Client: The target is a HypC/HybG/HupF family hydrogenase formation chaperone from Chromatiaceae: MCLGIPMQITAIDGLVARCEAKGAVREATLLMVGPDEVSIGDYVVVHLGHVIERIDAERAAEAWAIYDEMLAVPAAESVPQPQ

The starting nanobody is: QVQLQESGGGLVQAGGSLRLSCAASGSTSSINIMGWYRQAPGKEREFVAGILSVGAAEYADSVKGRFTISRDNAKNTVYLQMNSLKPEDTAVYYCAVLLGGGGMLDFKRPEGVDYWGQGTQVTVSS

Consultant: Every structure and change in binding here comes from computation, not from laboratory measurement.

Client: Numbering each chain sequentially, what does Leu105Asp do? The binder's Leu105, in CDR3, rests against target Ser39 and hydrogen-bonds to it through the backbone.

Consultant: Predicted binding is improved, and this mutant becomes the incumbent. Asp105 keeps both contacts, so they don't explain the gain. A polar side chain may simply suit this spot beside a serine.

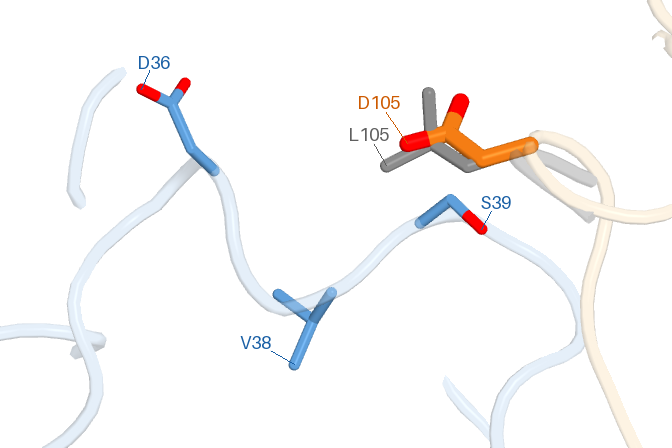
Leu105Asp near target Asp36, Val38 and Ser39, with the old side chain gray, the new one orange and target residues blue. Here and below, any dashes link polar atoms that lie close in one sampled model; the text goes by what most predictions agree on, which may be fewer bonds.

Client: What about Gly100Asn? This CDR3 glycine makes a backbone-to-backbone hydrogen bond with target Ala57.

Consultant: The mutant is less likely to bind, by the model, so Gly100 stays. No reliable pose emerges, though one possibility is that a side chain fits poorly so near the helix holding Ala57.

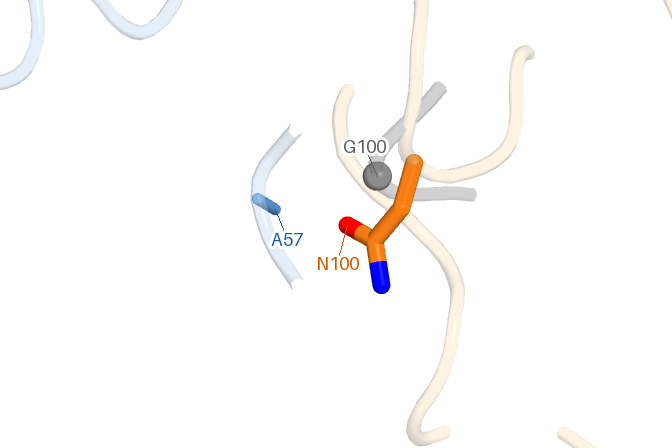
Gly100Asn beside target Ala57.

Client: Suppose we combine Gly101Arg, Gly102Arg, Met104Phe and Asp106Gly in CDR3. Gly101 grazes target Asp56, and Gly102 grazes Gly41 and Asp42. Met104 has backbone bonds to Ser39 and Ile40 and leans on Ile40. Asp106 forms a salt bridge with target Arg54 but sits near the like-charged Asp42.

Consultant: Predicted binding is greatly improved, and all four carry forward. Arg101 gains a backbone bond to target Arg54. Arg102 forms a salt bridge with Asp42 and lies against Arg54, despite their shared charge. Phe104 keeps methionine's contacts, Gly106 has no stable partner, and the binder's Glu58 leaves Ile40. Offering Asp42 a positive neighbor instead of a negative one plausibly helps, but this mutant can't apportion the credit.

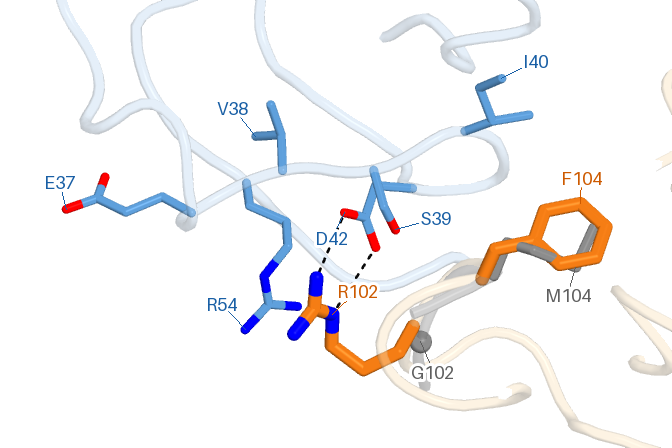
Gly102Arg and Met104Phe among target Ser39, Ile40, Asp42 and Arg54.

Client: On that new incumbent, how does Gly100Tyr fare? Gly100 still has its backbone bond to target Ala57.

Consultant: It sharply reduces predicted binding. Tyr100 presses against Ala57, but the hydrogen bond is gone. The ring may keep the loop from settling as it did.

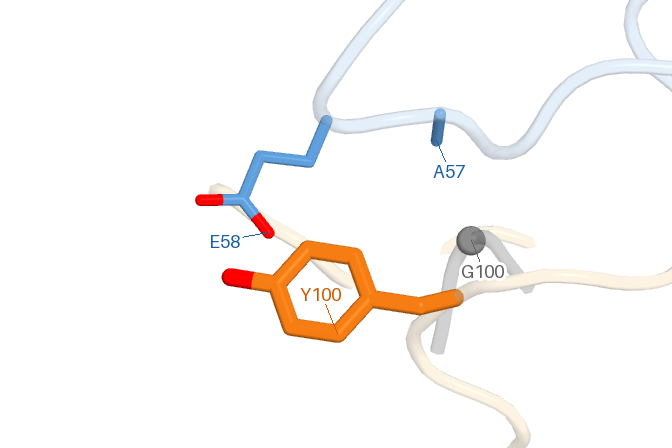
Gly100Tyr beside target Ala57 and Glu58.

Client: And Gly100Ala, which adds just a methyl group next to that bond?

Consultant: The model makes it much less likely to bind. Ala100 retains the bond and adds side-chain contact with Ala57, while Arg101 loses its backbone bond to target Arg54. Even a methyl seems to shift the loop, perhaps because it needs glycine's backbone freedom.

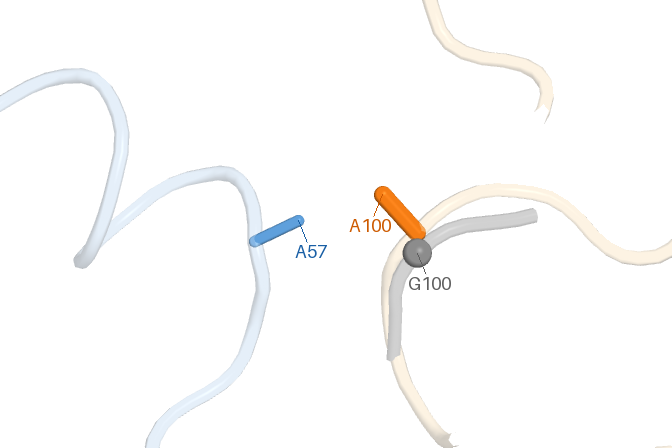
Gly100Ala beside target Ala57.

Client: In CDR1, Asn32 hydrogen-bonds to target Gln8 and the backbone of Gly41. What happens with Asn32Tyr?

Consultant: Predicted binding is heavily reduced, and the model can't place the binder with confidence. A small amide can both donate and accept hydrogen bonds at close range, and a bulky ring probably can't reproduce that geometry.

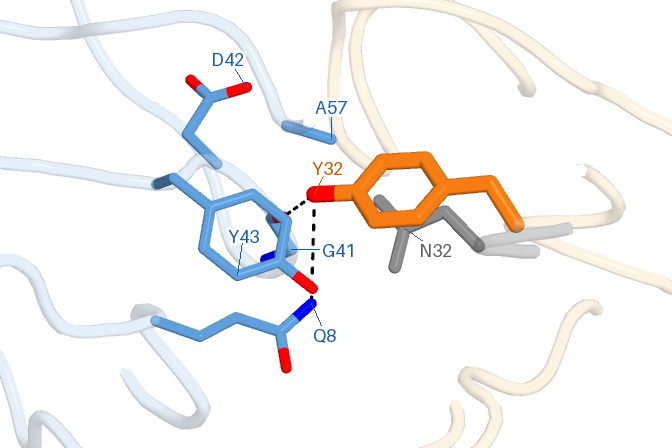
Asn32Tyr near target Gln8, Gly41 and Asp42.

Client: How about Phe104Trp? Phe104 lies against target Ile40, with backbone bonds to it and to Ser39.

Consultant: This mutant is far less likely to bind, by the model, and has no dependable pose. Methionine and phenylalanine both fit here, so the larger indole may exceed the available room.

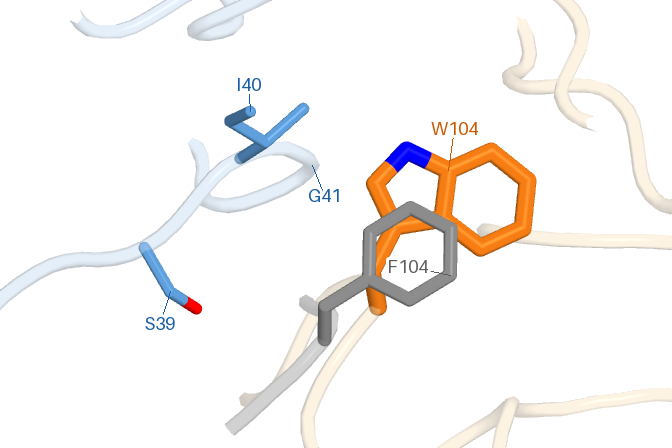
Phe104Trp beside target Ser39, Ile40 and Gly41.

Client: Take Leu52Val, Arg102His, Gly103Asp and Phe104Pro together. Leu52, in CDR2, rests on target Gly41. Arg102 meets Asp42 and Arg54, Gly103 has a backbone bond to Asp42, and Phe104 holds Ser39 and Ile40.

Consultant: Predicted binding is greatly reduced, with no trustworthy pose to inspect. Proline lacks a backbone hydrogen to donate, and Asp103 could repel Asp42, but neither can be blamed alone.

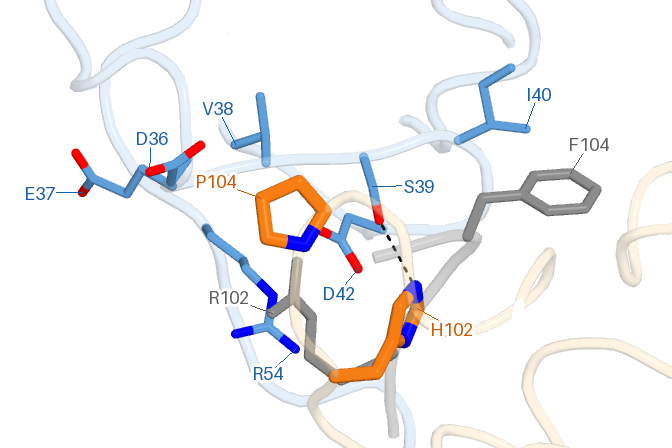
Arg102His and Phe104Pro near target Ser39, Ile40, Asp42 and Arg54.

Client: What of Val54Thr, Arg101Gly, Asp105Arg and Gly106Ala? The binder's Val54, in CDR2, brushes target Gln8 and Thr10. Arg101 has its backbone bond to target Arg54, Asp105 sits on Ser39, and Gly106 has no lasting contact.

Consultant: By the model, the combination is much less likely to bind. Thr54 settles on Thr10, and Arg105 reaches target Asp36 while keeping the backbone bond to Ser39. Gly101 only skims the surface, and Ala106 finds no steady partner. The Gly100–Ala57 bond and the Arg102–Asp42 salt bridge both vanish, which probably outweighs the new contacts.

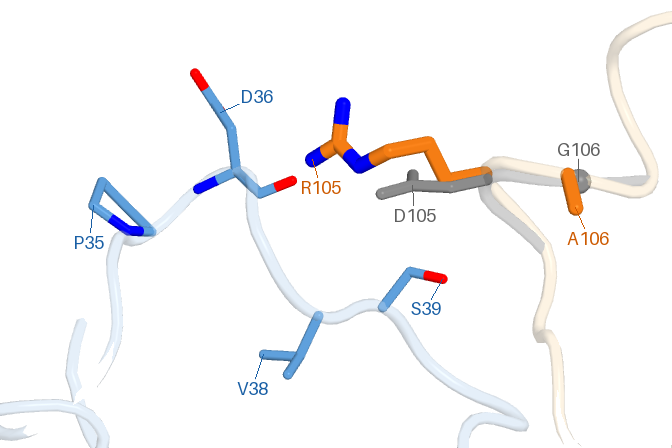
Asp105Arg and Gly106Ala near target Asp36, Val38 and Ser39.

Client: And Arg102Gly alone? The arginine pairs with target Asp42 and lies along Arg54.

Consultant: Reverting it sharply reduces predicted binding. Gly102 merely grazes Gly41 and Asp42. This isolates Arg102 as important to the incumbent, most likely through its salt bridge and packing.

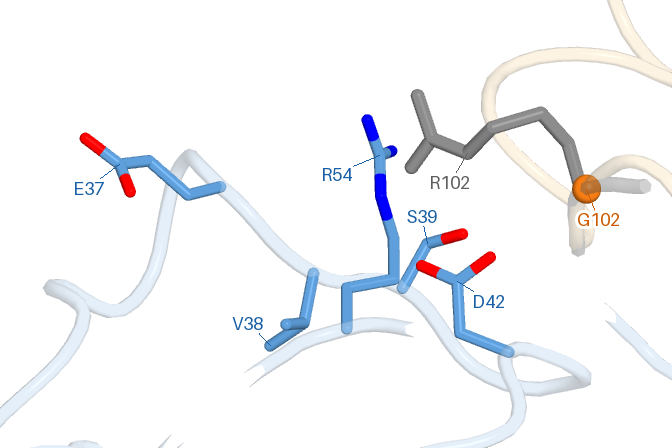
Arg102Gly near target Asp42 and Arg54.

Client: Next door, Gly103 bonds to target Asp42 through its backbone. What does Gly103Tyr do?

Consultant: It leaves the binder far less likely to bind in the model, with no convincing pose. The loop runs close to the target here and may have no space for a ring.

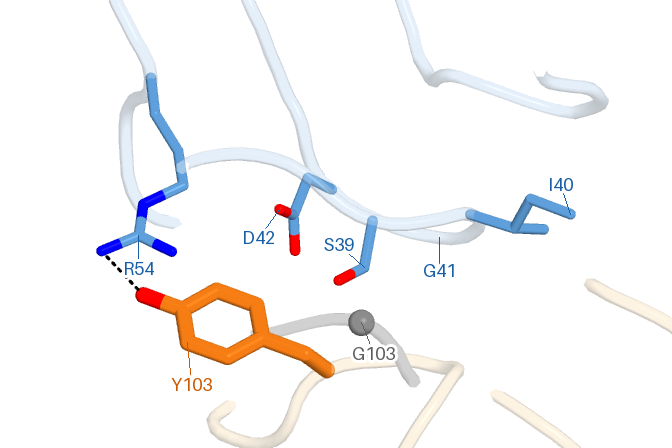
Gly103Tyr near target Ile40, Gly41, Asp42 and Arg54.

Client: Consider Leu52Ile, Val54Leu, Gly100Val and Arg102Ser. Leu52 rests on target Gly41, Val54 brushes Gln8 and Thr10, Gly100 bonds to Ala57, and Arg102 pairs with Asp42.

Consultant: Predicted binding is strongly reduced, and the pose is uncertain. Replacing Gly100 or Arg102 was already costly alone, so this says little about the two CDR2 mutations.

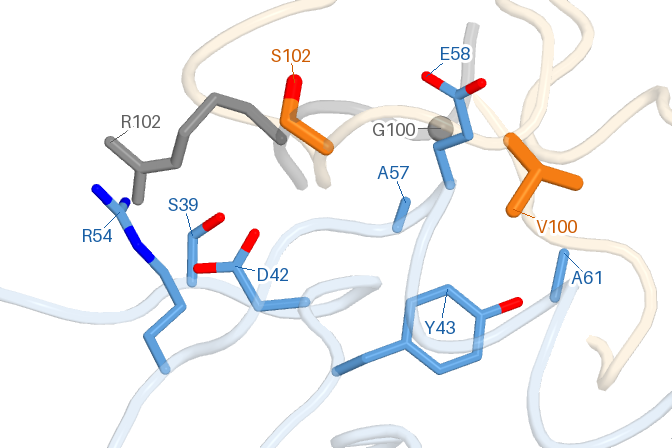
Arg102Ser and Gly100Val near target Asp42, Tyr43, Arg54 and Ala57.

Client: How do Ala56Val, Gly100Val, Arg101Gly and Arg102Asn fare together? The binder's Ala56, in CDR2, lightly touches target Thr10 and Ile40. The other three hold Ala57, Arg54 and Asp42, respectively.

Consultant: The model rates this mutant much less likely to bind. Val56 contacts Thr10, Val100 leans on target Tyr43 and Ala57, and Asn102 hydrogen-bonds to Arg54, while Gly101 makes only glancing contact. The added packing apparently can't replace the salt bridge and two backbone bonds that are lost.

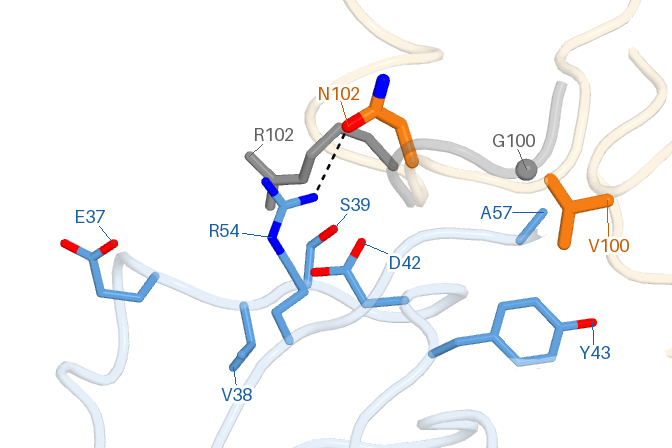
Arg102Asn and Gly100Val near target Asp42, Tyr43, Arg54 and Ala57.

Client: What about Arg101His? Arg101's contact is the backbone bond to target Arg54.

Consultant: Predicted binding is improved, making this the incumbent. His101 only brushes Arg54 and Asp56, so that bond appears dispensable. The contacts don't account for the gain, though less positive charge near Arg102 and target Arg54 might help.

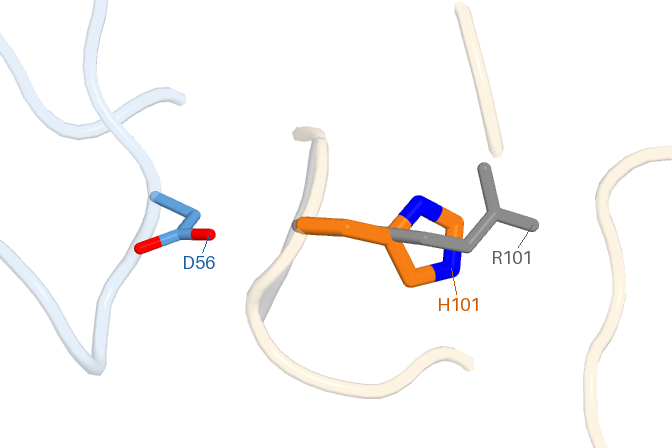
Arg101His beside target Asp56.

Client: From there, take Gly100Leu, His101Asn, Arg102Tyr and Gly103Pro. Gly100 bonds to target Ala57, His101 brushes Arg54 and Asp56, and Arg102 and Gly103 both engage Asp42.

Consultant: The result is a large reduction in predicted binding, with no credible pose. Losing two flexible glycines and the positive charge probably disrupts the loop's fit, though the effects can't be separated.

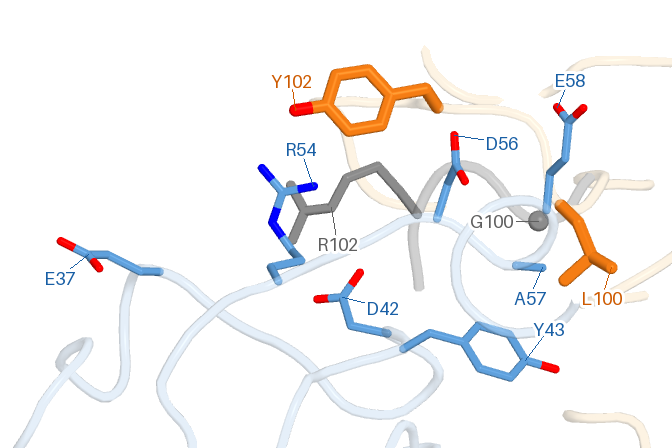
Arg102Tyr and Gly100Leu, laid onto the earlier design's pose, near target Asp42, Tyr43, Arg54 and Ala57.

Client: And Arg102Gln, a long neutral side chain in place of the one meeting target Asp42 and Arg54?

Consultant: It is far less likely to bind, by the model. Like glycine, Gln102 just skims Gly41 and Asp42. Polarity alone seems insufficient without arginine's charge and reach.

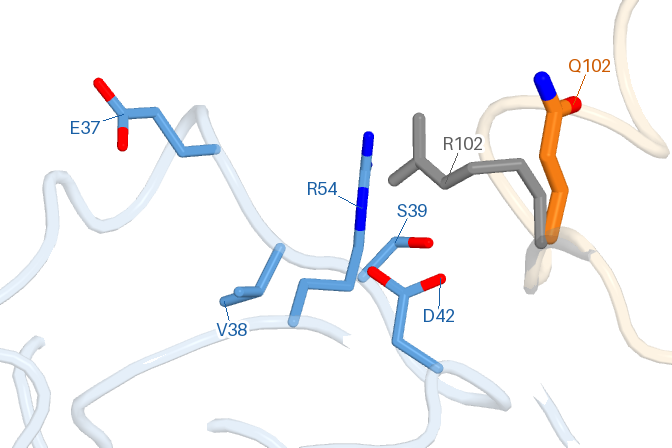
Arg102Gln near target Asp42 and Arg54.

Client: What does Gly100Asp do, at the backbone bond to target Ala57?

Consultant: Predicted binding is greatly reduced. Asp100 keeps the bond and adds packing against Ala57, so its contacts don't explain the loss. As with alanine, giving up glycine's flexibility or small size is the likelier cause.

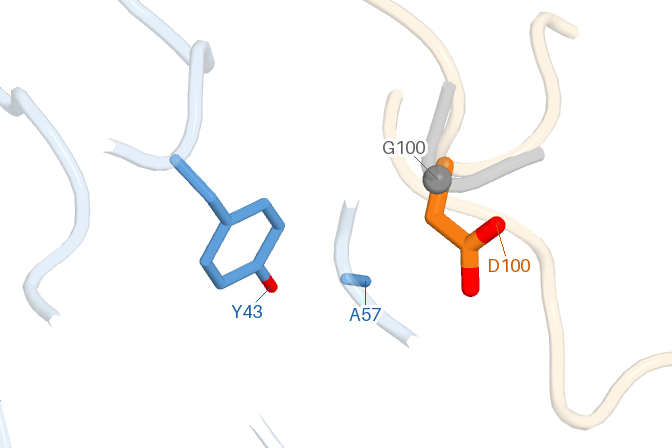
Gly100Asp beside target Tyr43 and Ala57.

Client: Which design comes out best overall?

Consultant: The incumbent, which differs from the start by Gly101His, Gly102Arg, Met104Phe, Leu105Asp and Asp106Gly. Its predicted binding is greatly improved over the start, and its interface is modelled with confidence.

Its sequence is: QVQLQESGGGLVQAGGSLRLSCAASGSTSSINIMGWYRQAPGKEREFVAGILSVGAAEYADSVKGRFTISRDNAKNTVYLQMNSLKPEDTAVYYCAVLLGHRGFDGFKRPEGVDYWGQGTQVTVSS

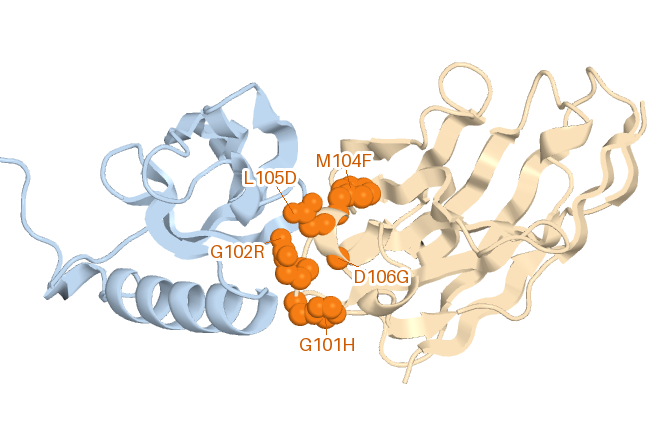
The final complex, with the target pale blue, the binder pale orange and side chains that differ from the start as orange spheres.

Client: So what does this target want from a binder?

Consultant: The predictions favor a CDR3 whose backbone hydrogen-bonds along target Ser39, Ile40 and Asp42 and also to Ala57. On the binder, they favor glycine at 100 and 103, arginine at 102 to pair with Asp42, and a hydrophobic side chain such as phenylalanine at 104 against Ile40. Aspartate is preferred to leucine at 105, and histidine to arginine at 101. Outside CDR3, Asn32 supplies a small amide for target Gln8 and Gly41, while Leu52 and Ala56 rest on Gly41 and Thr10, though neither of those two was mutated alone.

The predictions disfavor every side chain tried at 100, tyrosine at 32 or 103, tryptophan at 104, and loss of the arginine at 102. Extra contacts don't appear to pay when they cost the loop its fit or its salt bridge.